The target was a thioesterase domain-containing protein from Acetobacteraceae.

Target sequence: MALGTAEFDPVTAGWSEREAGGFTDLVGPLWARRDSEGWAYGLLAGPQHANVHGIVHGGMLMTLIDNALGLTVWEATGRQPAVTMQLNTQFIAAARPGDFIEARGEVLRVARSVVFVRGVLSVRGETVLAADGVWKVIRSSNQK

Starting minibinder sequence: MSRFSSDEGEPLSDDEFDEHVDAILEIYEDEDSGMTHDDLINYLWALIENRISKEDLKRIREEYR

The two are predicted to dock like this:
Amino acid sequence: MALGTAEFDPVTAGWSEREAGGFTDLVGPLWARRDSEGWAYGLLAGPQHANVHGIVHGGMLMTLIDNALGLTVWEATGRQPAVTMQLNTQFIAAARPGDFIEARGEVLRVARSVVFVRGVLSVRGETVLAADGVWKVIRSSNQK
Amino acid sequence: MSRFSSDEGEPLSDDEFDEHVDAILEIYEDEDSGMTHDDLINYLWALIENRISKEDLKRIREEYR
């Protein structure tokens, strides 16, 4: 088998590419898979995600968890737009190019105007980042 | 000493929770209130942890009047 990225194929592992757009085109693609615990999201890390030391940039990990939690909120609210109000993170372990970084979010509470969430990034079952946050639901001025 | 007291009786209903969230957000969005983003976040997490009673919300509104 070829080394690195050739060993992991998200499609073969049951992942589907999420629709691209905006910022996701710059860093993506983002992957998604549904299982018995709900939705998981993923990124196949490449050299473009690494810092000068060859590990995935902390900002890229924050981008991934922010997108994953935003999608978690999107699903939990019946697809209401929301924006990040607070994202708190702990960087626990390194990720490297070639890693498939899995993101999973959990809703703690859905309120009318905000959603409370937490989540993790993991590589092969080992946590690399933990997060919690608050998303602000965007309401249309024409609707309640 | 706790930052917020809990009224030991009843937890907030879903409607009351929503009202408290909206009230805190309204205070934050009023530029004259003086509520910081850190204050906002702390109050919101205190709500989810059931550490803000109906009386606590009344005090918060008075504080940022």
């Amino acid at each position: 088998m070829a080394l690195g990225t050739a060993e992991f194929d998200p499609v073969t592992a049951g992942w589907s590419e999420r629709e691209a757009g905006g910022f996701t085109d710059l860093v993506g693609p983002l992957w998604a898979r549904r299982d018995s615990e709900g939705w998981a999201y993923g990124l196949l890390a490449g050299p473009q995600h690494a810092n000068v030391h060859g590990i995935v940039h902390g900002g890229m990990l924050m981008t991934l968890i922010d997108n994953a939690l935003g999608l978690t909120v999107w699903e939990a609210t019946g697809r209401q737009p929301a924006v990040t109000m607070q994202l708190n993170t702990q960087f626990i372990a390194a990720a490297r190019p070639g890693d498939f970084i899995e993101a999973r979010g959990e809703v703690l509470r859905v309120a009318r105007s905000v959603v409370f969430v937490r989540g993790v990034l993991s590589v092969r079952g080992e946590t690399v980042l933990a997060a919690d946050g608050v998303w602000k639901v965007i309401r249309s001025s024409n609707q309640k | 000493m706790s930052r917020f007291s809990s009224d030991e009786g009843e937890p907030l209903s879903d409607d009351e929770f929503d009202e408290h969230v909206d009230a805190i957000l309204e205070i934050y969005e009023d530029e004259d209130s003086g509520m910081t983003h850190d204050d906002l976040i702390n109050y919101l997490w205190a709500l989810i942890e059931n550490r803000i009673s109906k009386e606590d919300l009344k005090r918060i509104r008075e504080e940022y009047r």

All complexes described here were modelled, and all binding outcomes were predicted from those models rather than measured.

The first variant carried I41M, in the binder's second helix, where isoleucine lay against target M85 and Q86. It was expected to bind about as avidly as the starting design, which remained the reference, the best design so far. Methionine kept both contacts and reached target V134, but binder L40 lost its contact with M85, so the changes may have offset each other.

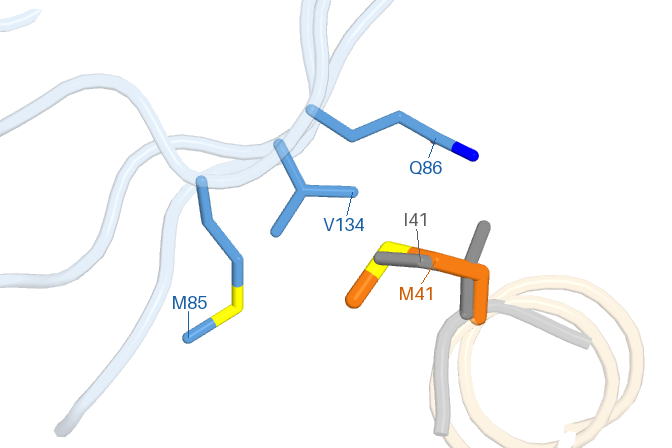
I41M beside target M85, Q86 and V134, with the old side chain gray, the new one orange and target residues blue. Only one of the repeated predictions is pictured each time, with dashes for its possible hydrogen bonds; the text follows the consensus of the predictions, so the two can differ.

R3K/I41M paired that substitution with one at a loop arginine that had no lasting contact with the target. Predicted affinity was essentially neither gained nor lost, and the pair was dropped. K3 likewise found no partner, while M41 touched only target M85 and Q86, apparently doing much the same job as isoleucine.

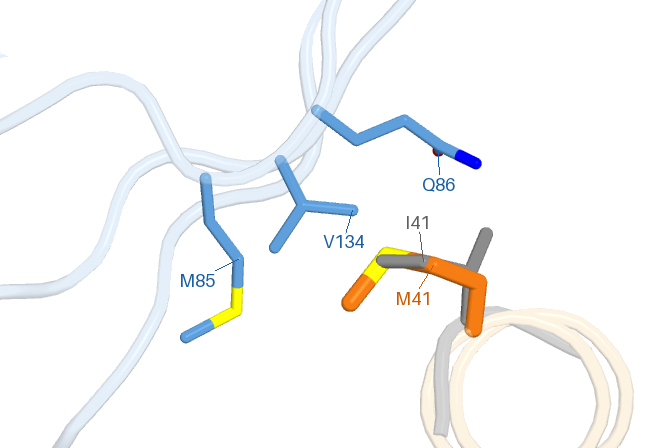
I41M with target M85, Q86 and V134.

E29P replaced a first-helix glutamate that only grazed target K136. The variant underperformed the reference in the predictions. Proline made no steady contact, and binder H37 and L40 both stopped packing against target M85. Because proline cannot donate a backbone hydrogen bond, it may have distorted the helix and shifted the neighboring one.

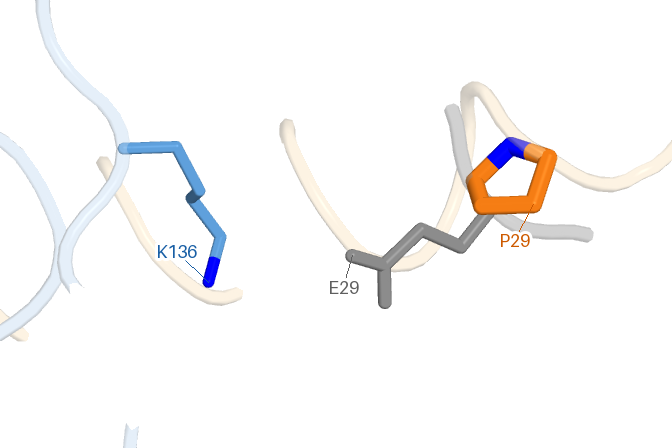
E29P with target K136.

H20Y/R59E/R61K changed one residue in the first helix and two in the third, none in steady contact with the target. The set was a predicted gain for binding and became the reference. The new side chains also stayed off the target, so the contacts did not explain the gain, and no single substitution could be credited.

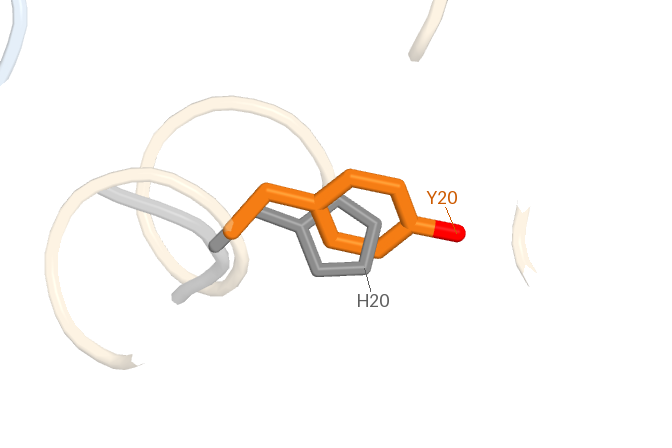
H20Y, with no target residue near enough to be drawn.

F17D/E29D/H37L altered both interface helices. F17 had rested on target R109, A111 and F116, E29 had brushed target K136, and H37 had hydrogen-bonded to the backbone of target M85. Compared with the reference, the variant showed a large loss of predicted affinity. It could not be placed reliably on the target. Putting a charge at a nonpolar contact was a plausible cause, as was removing the histidine's hydrogen bond, but their effects could not be separated.

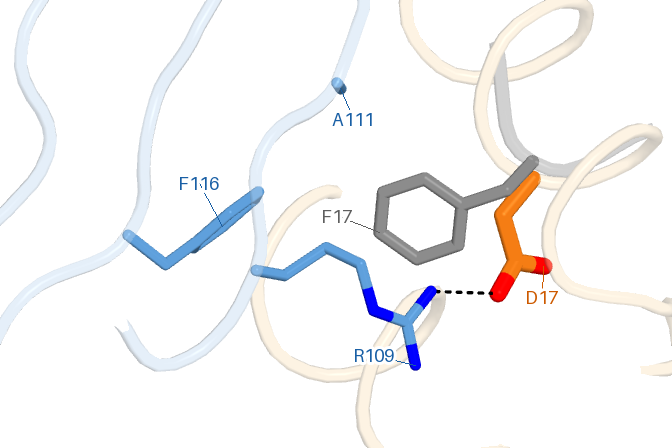
F17D with target R109, A111 and F116.

D18Y/L44V replaced a first-helix aspartate that held target R112 through packing, a salt bridge and a hydrogen bond to its backbone, along with a second-helix leucine that touched target F116. This binder was expected to bind far less avidly than the reference. No dependable binding arrangement emerged. Bulky tyrosine probably could not reproduce the aspartate's polar contacts, and the shorter valine may have packed less well.

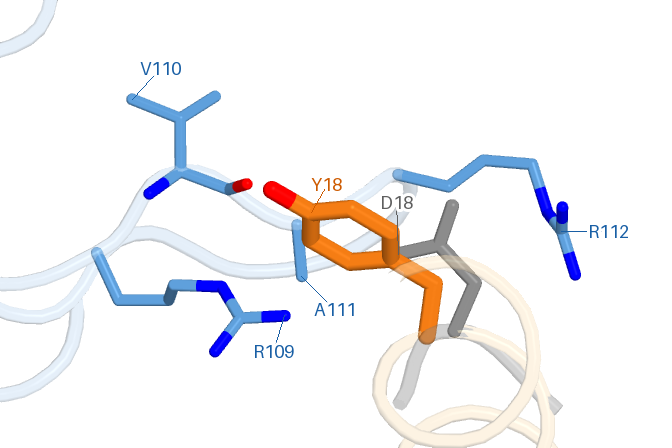
D18Y, overlaid on the earlier design's pose, with target R109, V110, A111 and R112.

D22K reversed the charge of a first-helix residue that formed a salt bridge with target R112 and a hydrogen bond with target S113. As a result, predicted affinity was lost. Lysine kept neither interaction and found no replacement, which suggested that an acidic side chain was valuable beside this arginine.

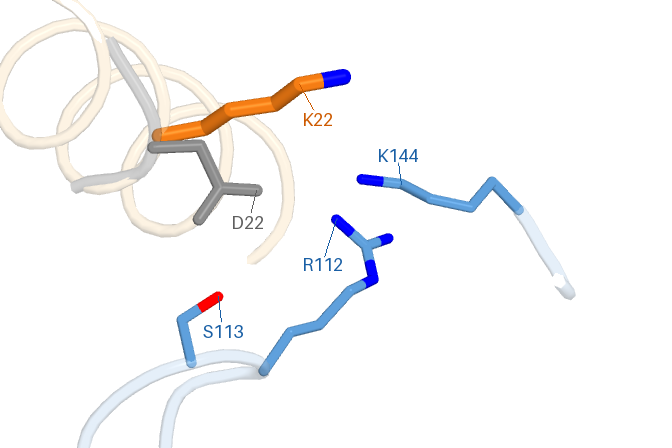
D22K with target R112, S113 and K144.

F17W enlarged the aromatic ring lying against target R109, A111 and F116. In computed binding, the variant fell behind the reference. Tryptophan touched the same residues, so the contacts alone gave no explanation; the larger ring may simply have fitted the site less well.

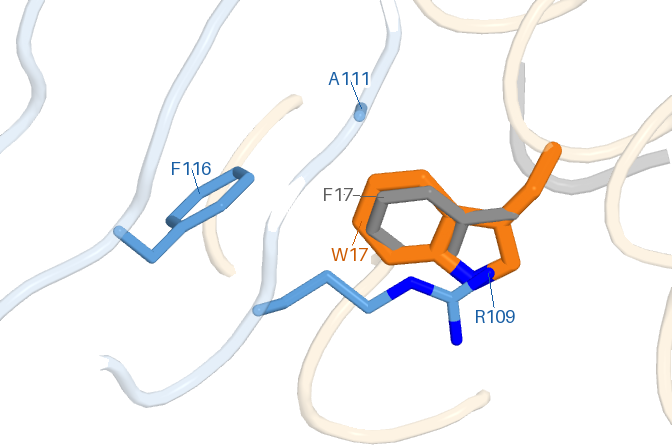
F17W with target R109, A111 and F116.

I41M/N42R again replaced the isoleucine on target M85 and Q86, this time with its neighbor, an asparagine without a steady partner. The pair was a gain for modelled binding and was carried forward as the reference. M41 added target V134 to its contacts, while R42 made no lasting contact. Since I41M alone had been neutral in an earlier background, the gain probably involved N42R or the combination, although the contacts did not show how.

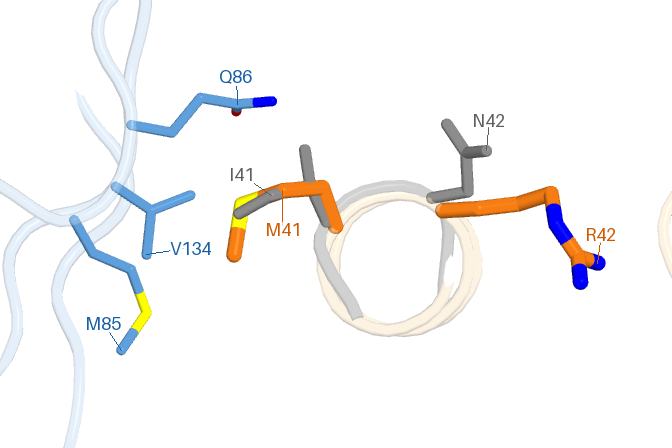
I41M/N42R with target M85, Q86 and V134.

I48K put a charged residue in the second helix where isoleucine had packed against target L108, R109 and F116. Relative to the reference, this binder showed a gain in predicted affinity and took its place. Lysine kept L108 and F116 but no longer touched R109. Its hydrocarbon stem could plausibly pack while the charged tip stayed in water, which would explain why it was tolerated, though not why it was favored.

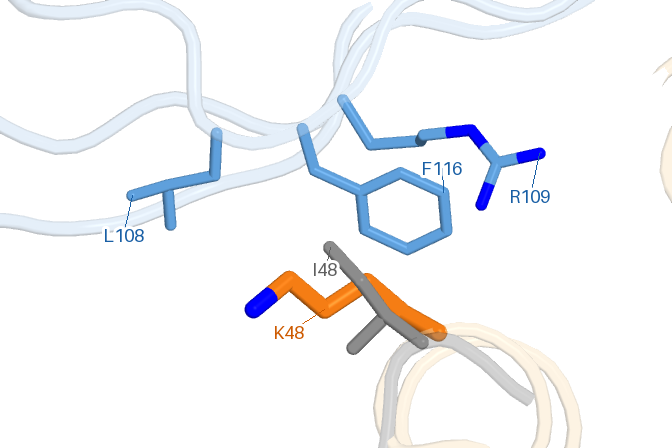
I48K with target L108, R109 and F116.

W45F shrank a second-helix residue that hydrogen-bonded to target Q86 and covered target L108, F116, G133 and V134. The variant was expected to bind less avidly than the reference. Phenylalanine retained only F116 and V134, and binder K48 lost target L108. Binder H37 gained a hydrogen bond to Q86, but this apparently did not make up for tryptophan's broad ring and its NH donor.

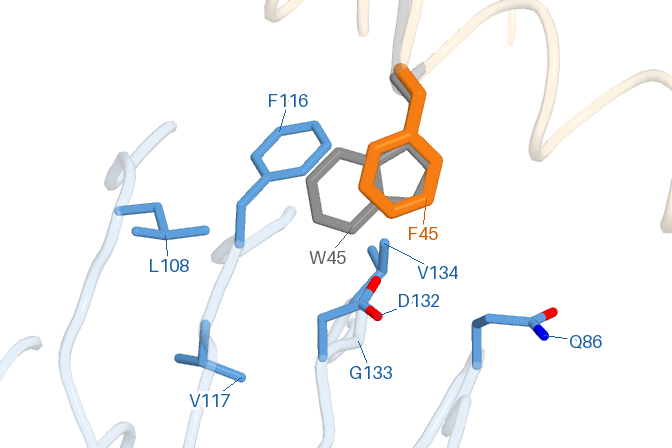
W45F with target Q86, L108, F116, G133, V134 and their neighbors.

L44F introduced a ring where leucine touched target F116. Computed affinity was neither appreciably gained nor lost, and leucine was retained. Phenylalanine reached target V114 as well as F116, so the site seemed to have room for a larger nonpolar group without rewarding it.

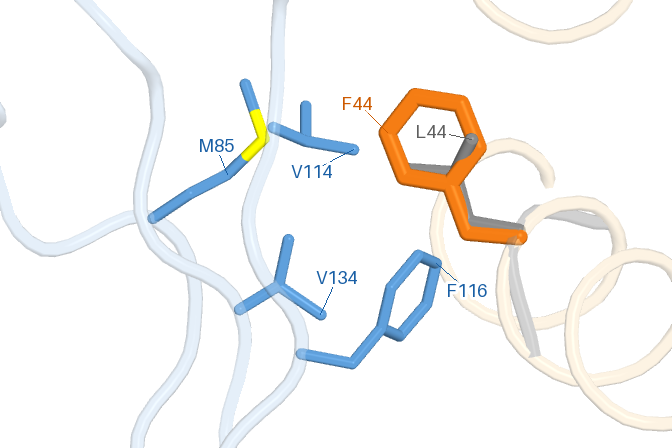
L44F with target M85, V114, F116 and V134.

D18V/D22S removed both aspartates that formed salt bridges with target R112 and hydrogen-bonded to its loop. The predictions placed this variant far below the reference. The model gave no trustworthy position for the binder, consistent with the loss of a polar anchor that neither valine nor serine could supply.

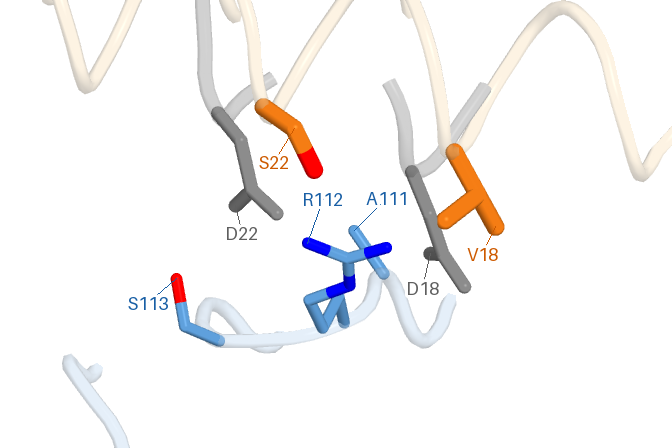
D18V/D22S with target A111, R112 and S113.

S13D/M41T/K48Y changed a loop serine that skimmed target R109, the methionine on target M85, Q86 and V134, and the lysine on target L108 and F116. The set was predicted to be roughly binding-neutral and was not kept. D13 still only skimmed R109. T41 gave up M85 and V134 but hydrogen-bonded to Q86, and Y48 added packing against R109. Gains and losses may have balanced.

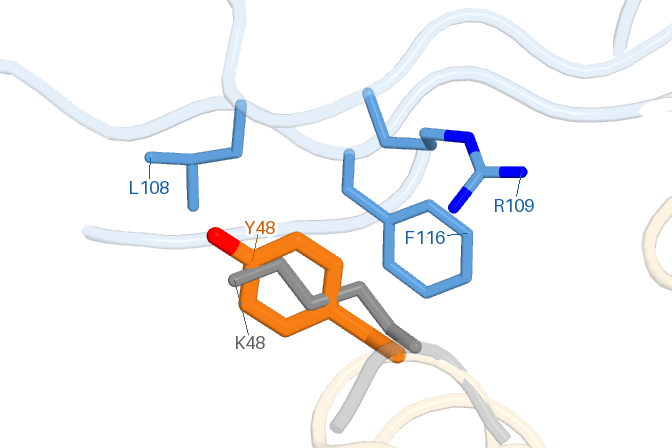
K48Y with target L108, R109 and F116.

D18N/L47V neutralized the aspartate that gripped both the side chain and backbone of target R112, and shortened a second-helix leucine with no steady contact. Compared with the reference, the variant showed little change in predicted affinity and was not adopted. V47 stayed off the target. Asparagine lost the salt bridge but preserved the packing and the backbone hydrogen bond, suggesting that these mattered more than charge at position 18.

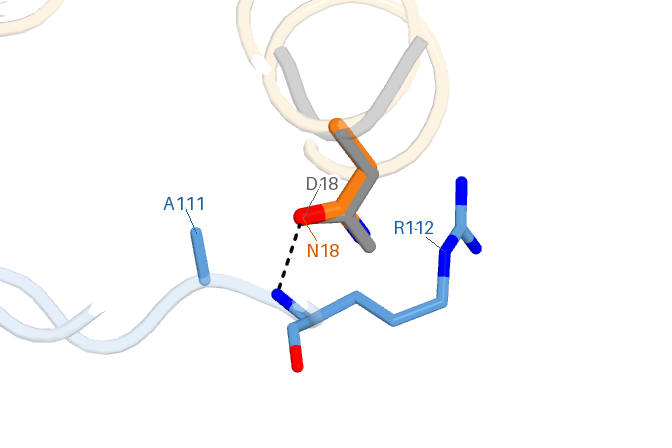
D18N with target A111 and R112.

D22S/L25V/E29D ran along the first helix, where D22 engaged target R112 and S113, L25 leaned on target K136, and E29 lightly touched that lysine. The binder was expected to bind less avidly than the reference. All three new residues made only glancing contacts, although binder V21 gained target A111. The loss of aspartate 22 was a likely contributor, as in D22K, but reduced packing at position 25 could also have mattered.

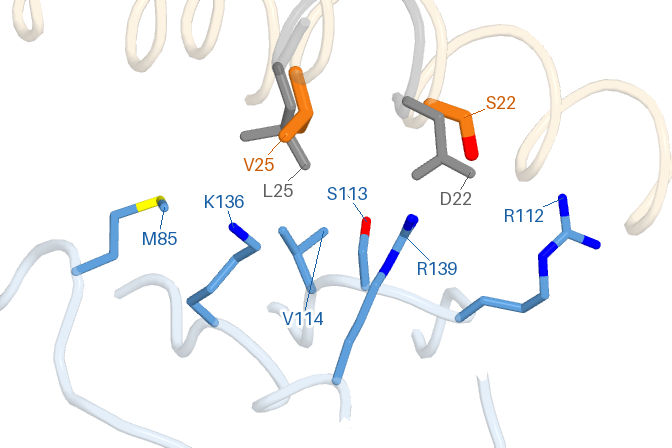
D22S and L25V with target residues including R112, S113, V114 and K136.

S13Y/F17Y replaced the serine that skimmed target R109 and the phenylalanine on target R109, A111 and F116. Predicted affinity was lost as a result. Y13 made no steady contact and Y17 left F116. Binder D14 and D18 lost their salt bridges to target R109 and R112, respectively, and binder H37 no longer packed against target M85. The backbones of binder L47 and K48 gained hydrogen bonds to R109, and K48 packed against it, but the interface seemed to have shifted to a poorer overall fit.

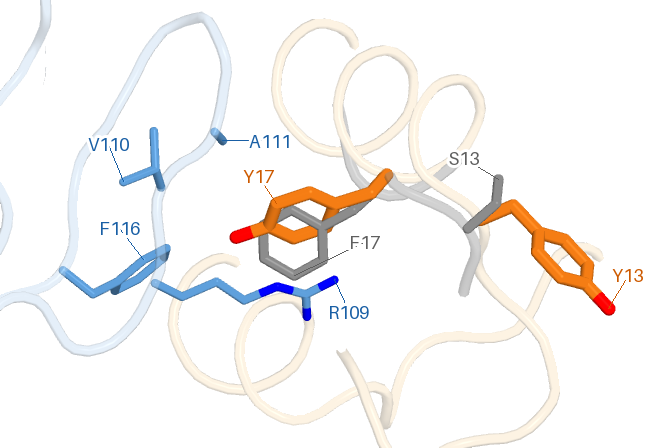
S13Y/F17Y with target R109, V110, A111 and F116.

D14Q/W45F removed a first-helix salt bridge to target R109, together with the tryptophan spanning target Q86, L108, F116, G133 and V134. The pair underperformed the reference in computed binding. Q14 hydrogen-bonded to the backbone of target V110, F45 again held only F116 and V134, and binder K48 again lost L108. New contacts from binder V21, H37 and K48 to target A111, Q86 and R109, respectively, apparently did not compensate. W45F alone had been unfavorable, so the effect of D14Q remained uncertain.

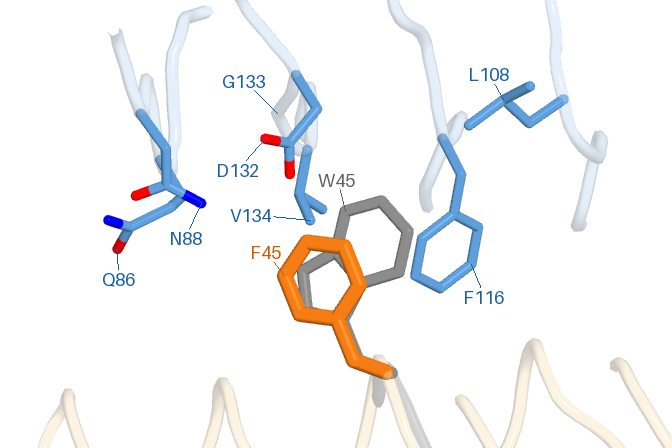
W45F with target Q86, L108, F116, G133, V134 and nearby residues.

F17Y/K48L changed the phenylalanine on target R109, A111 and F116 and the lysine on target L108 and F116. It was a predicted loss for binding. Tyrosine kept the same partners and leucine added R109, so lost contacts were not the explanation. The added hydroxyl may have suited the site poorly, or leucine may have undone the benefit of I48K.

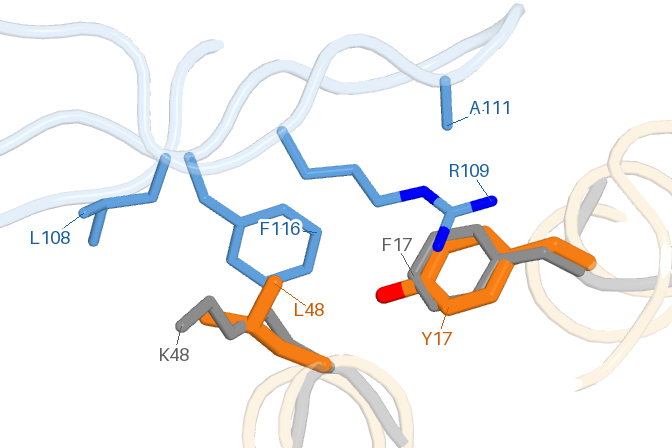
F17Y/K48L with target L108, R109, A111 and F116.

The best design overall was therefore the reference established by I48K, carrying H20Y/I41M/N42R/I48K/R59E/R61K. Its predicted binding was far better than that of the starting design, and its interface was modelled with confidence.

Final sequence: MSRFSSDEGEPLSDDEFDEYVDAILEIYEDEDSGMTHDDLMRYLWALKENRISKEDLKEIKEEYR

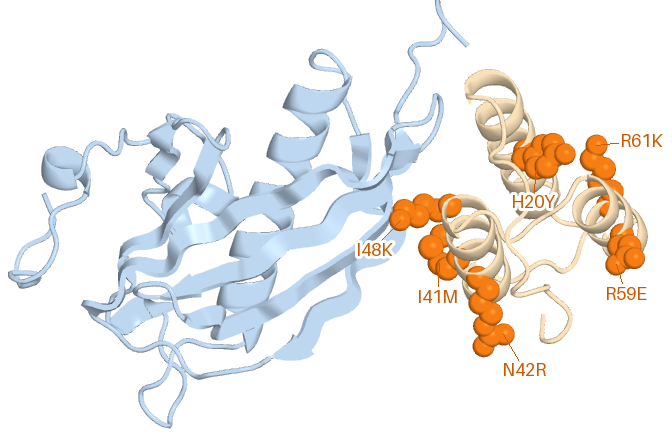
The final complex, with the target pale blue, the binder pale orange and side chains that differ from the start as orange spheres.

The predictions favored a binder that covered the target's strands with largely nonpolar surfaces and met its R112 loop with short polar side chains. On the first helix, this meant phenylalanine at 17 against target R109, A111 and F116, aspartate or asparagine at 18 for the R112 backbone, and aspartate at 22 for R112 and S113. Binder D14 paired with target R109, while binder V21 and L25 packed against target V114 and K136, though none of these three was tested alone.

On the second helix, the predictions favored tryptophan at 45, both for its breadth and for its bond to target Q86, and lysine over isoleucine at 48. Binder H37 and L40 covered target M85. Position 41 accepted isoleucine or methionine, and 44 accepted leucine or phenylalanine. Substitutions outside the contact surface also accompanied gains, whereas extra contacts did not guarantee them. The predictions argued against replacing binder F17, shrinking W45, giving up the acid at 22 or placing proline at 29, and they strongly disfavored the combinations that put tyrosine or valine at 18.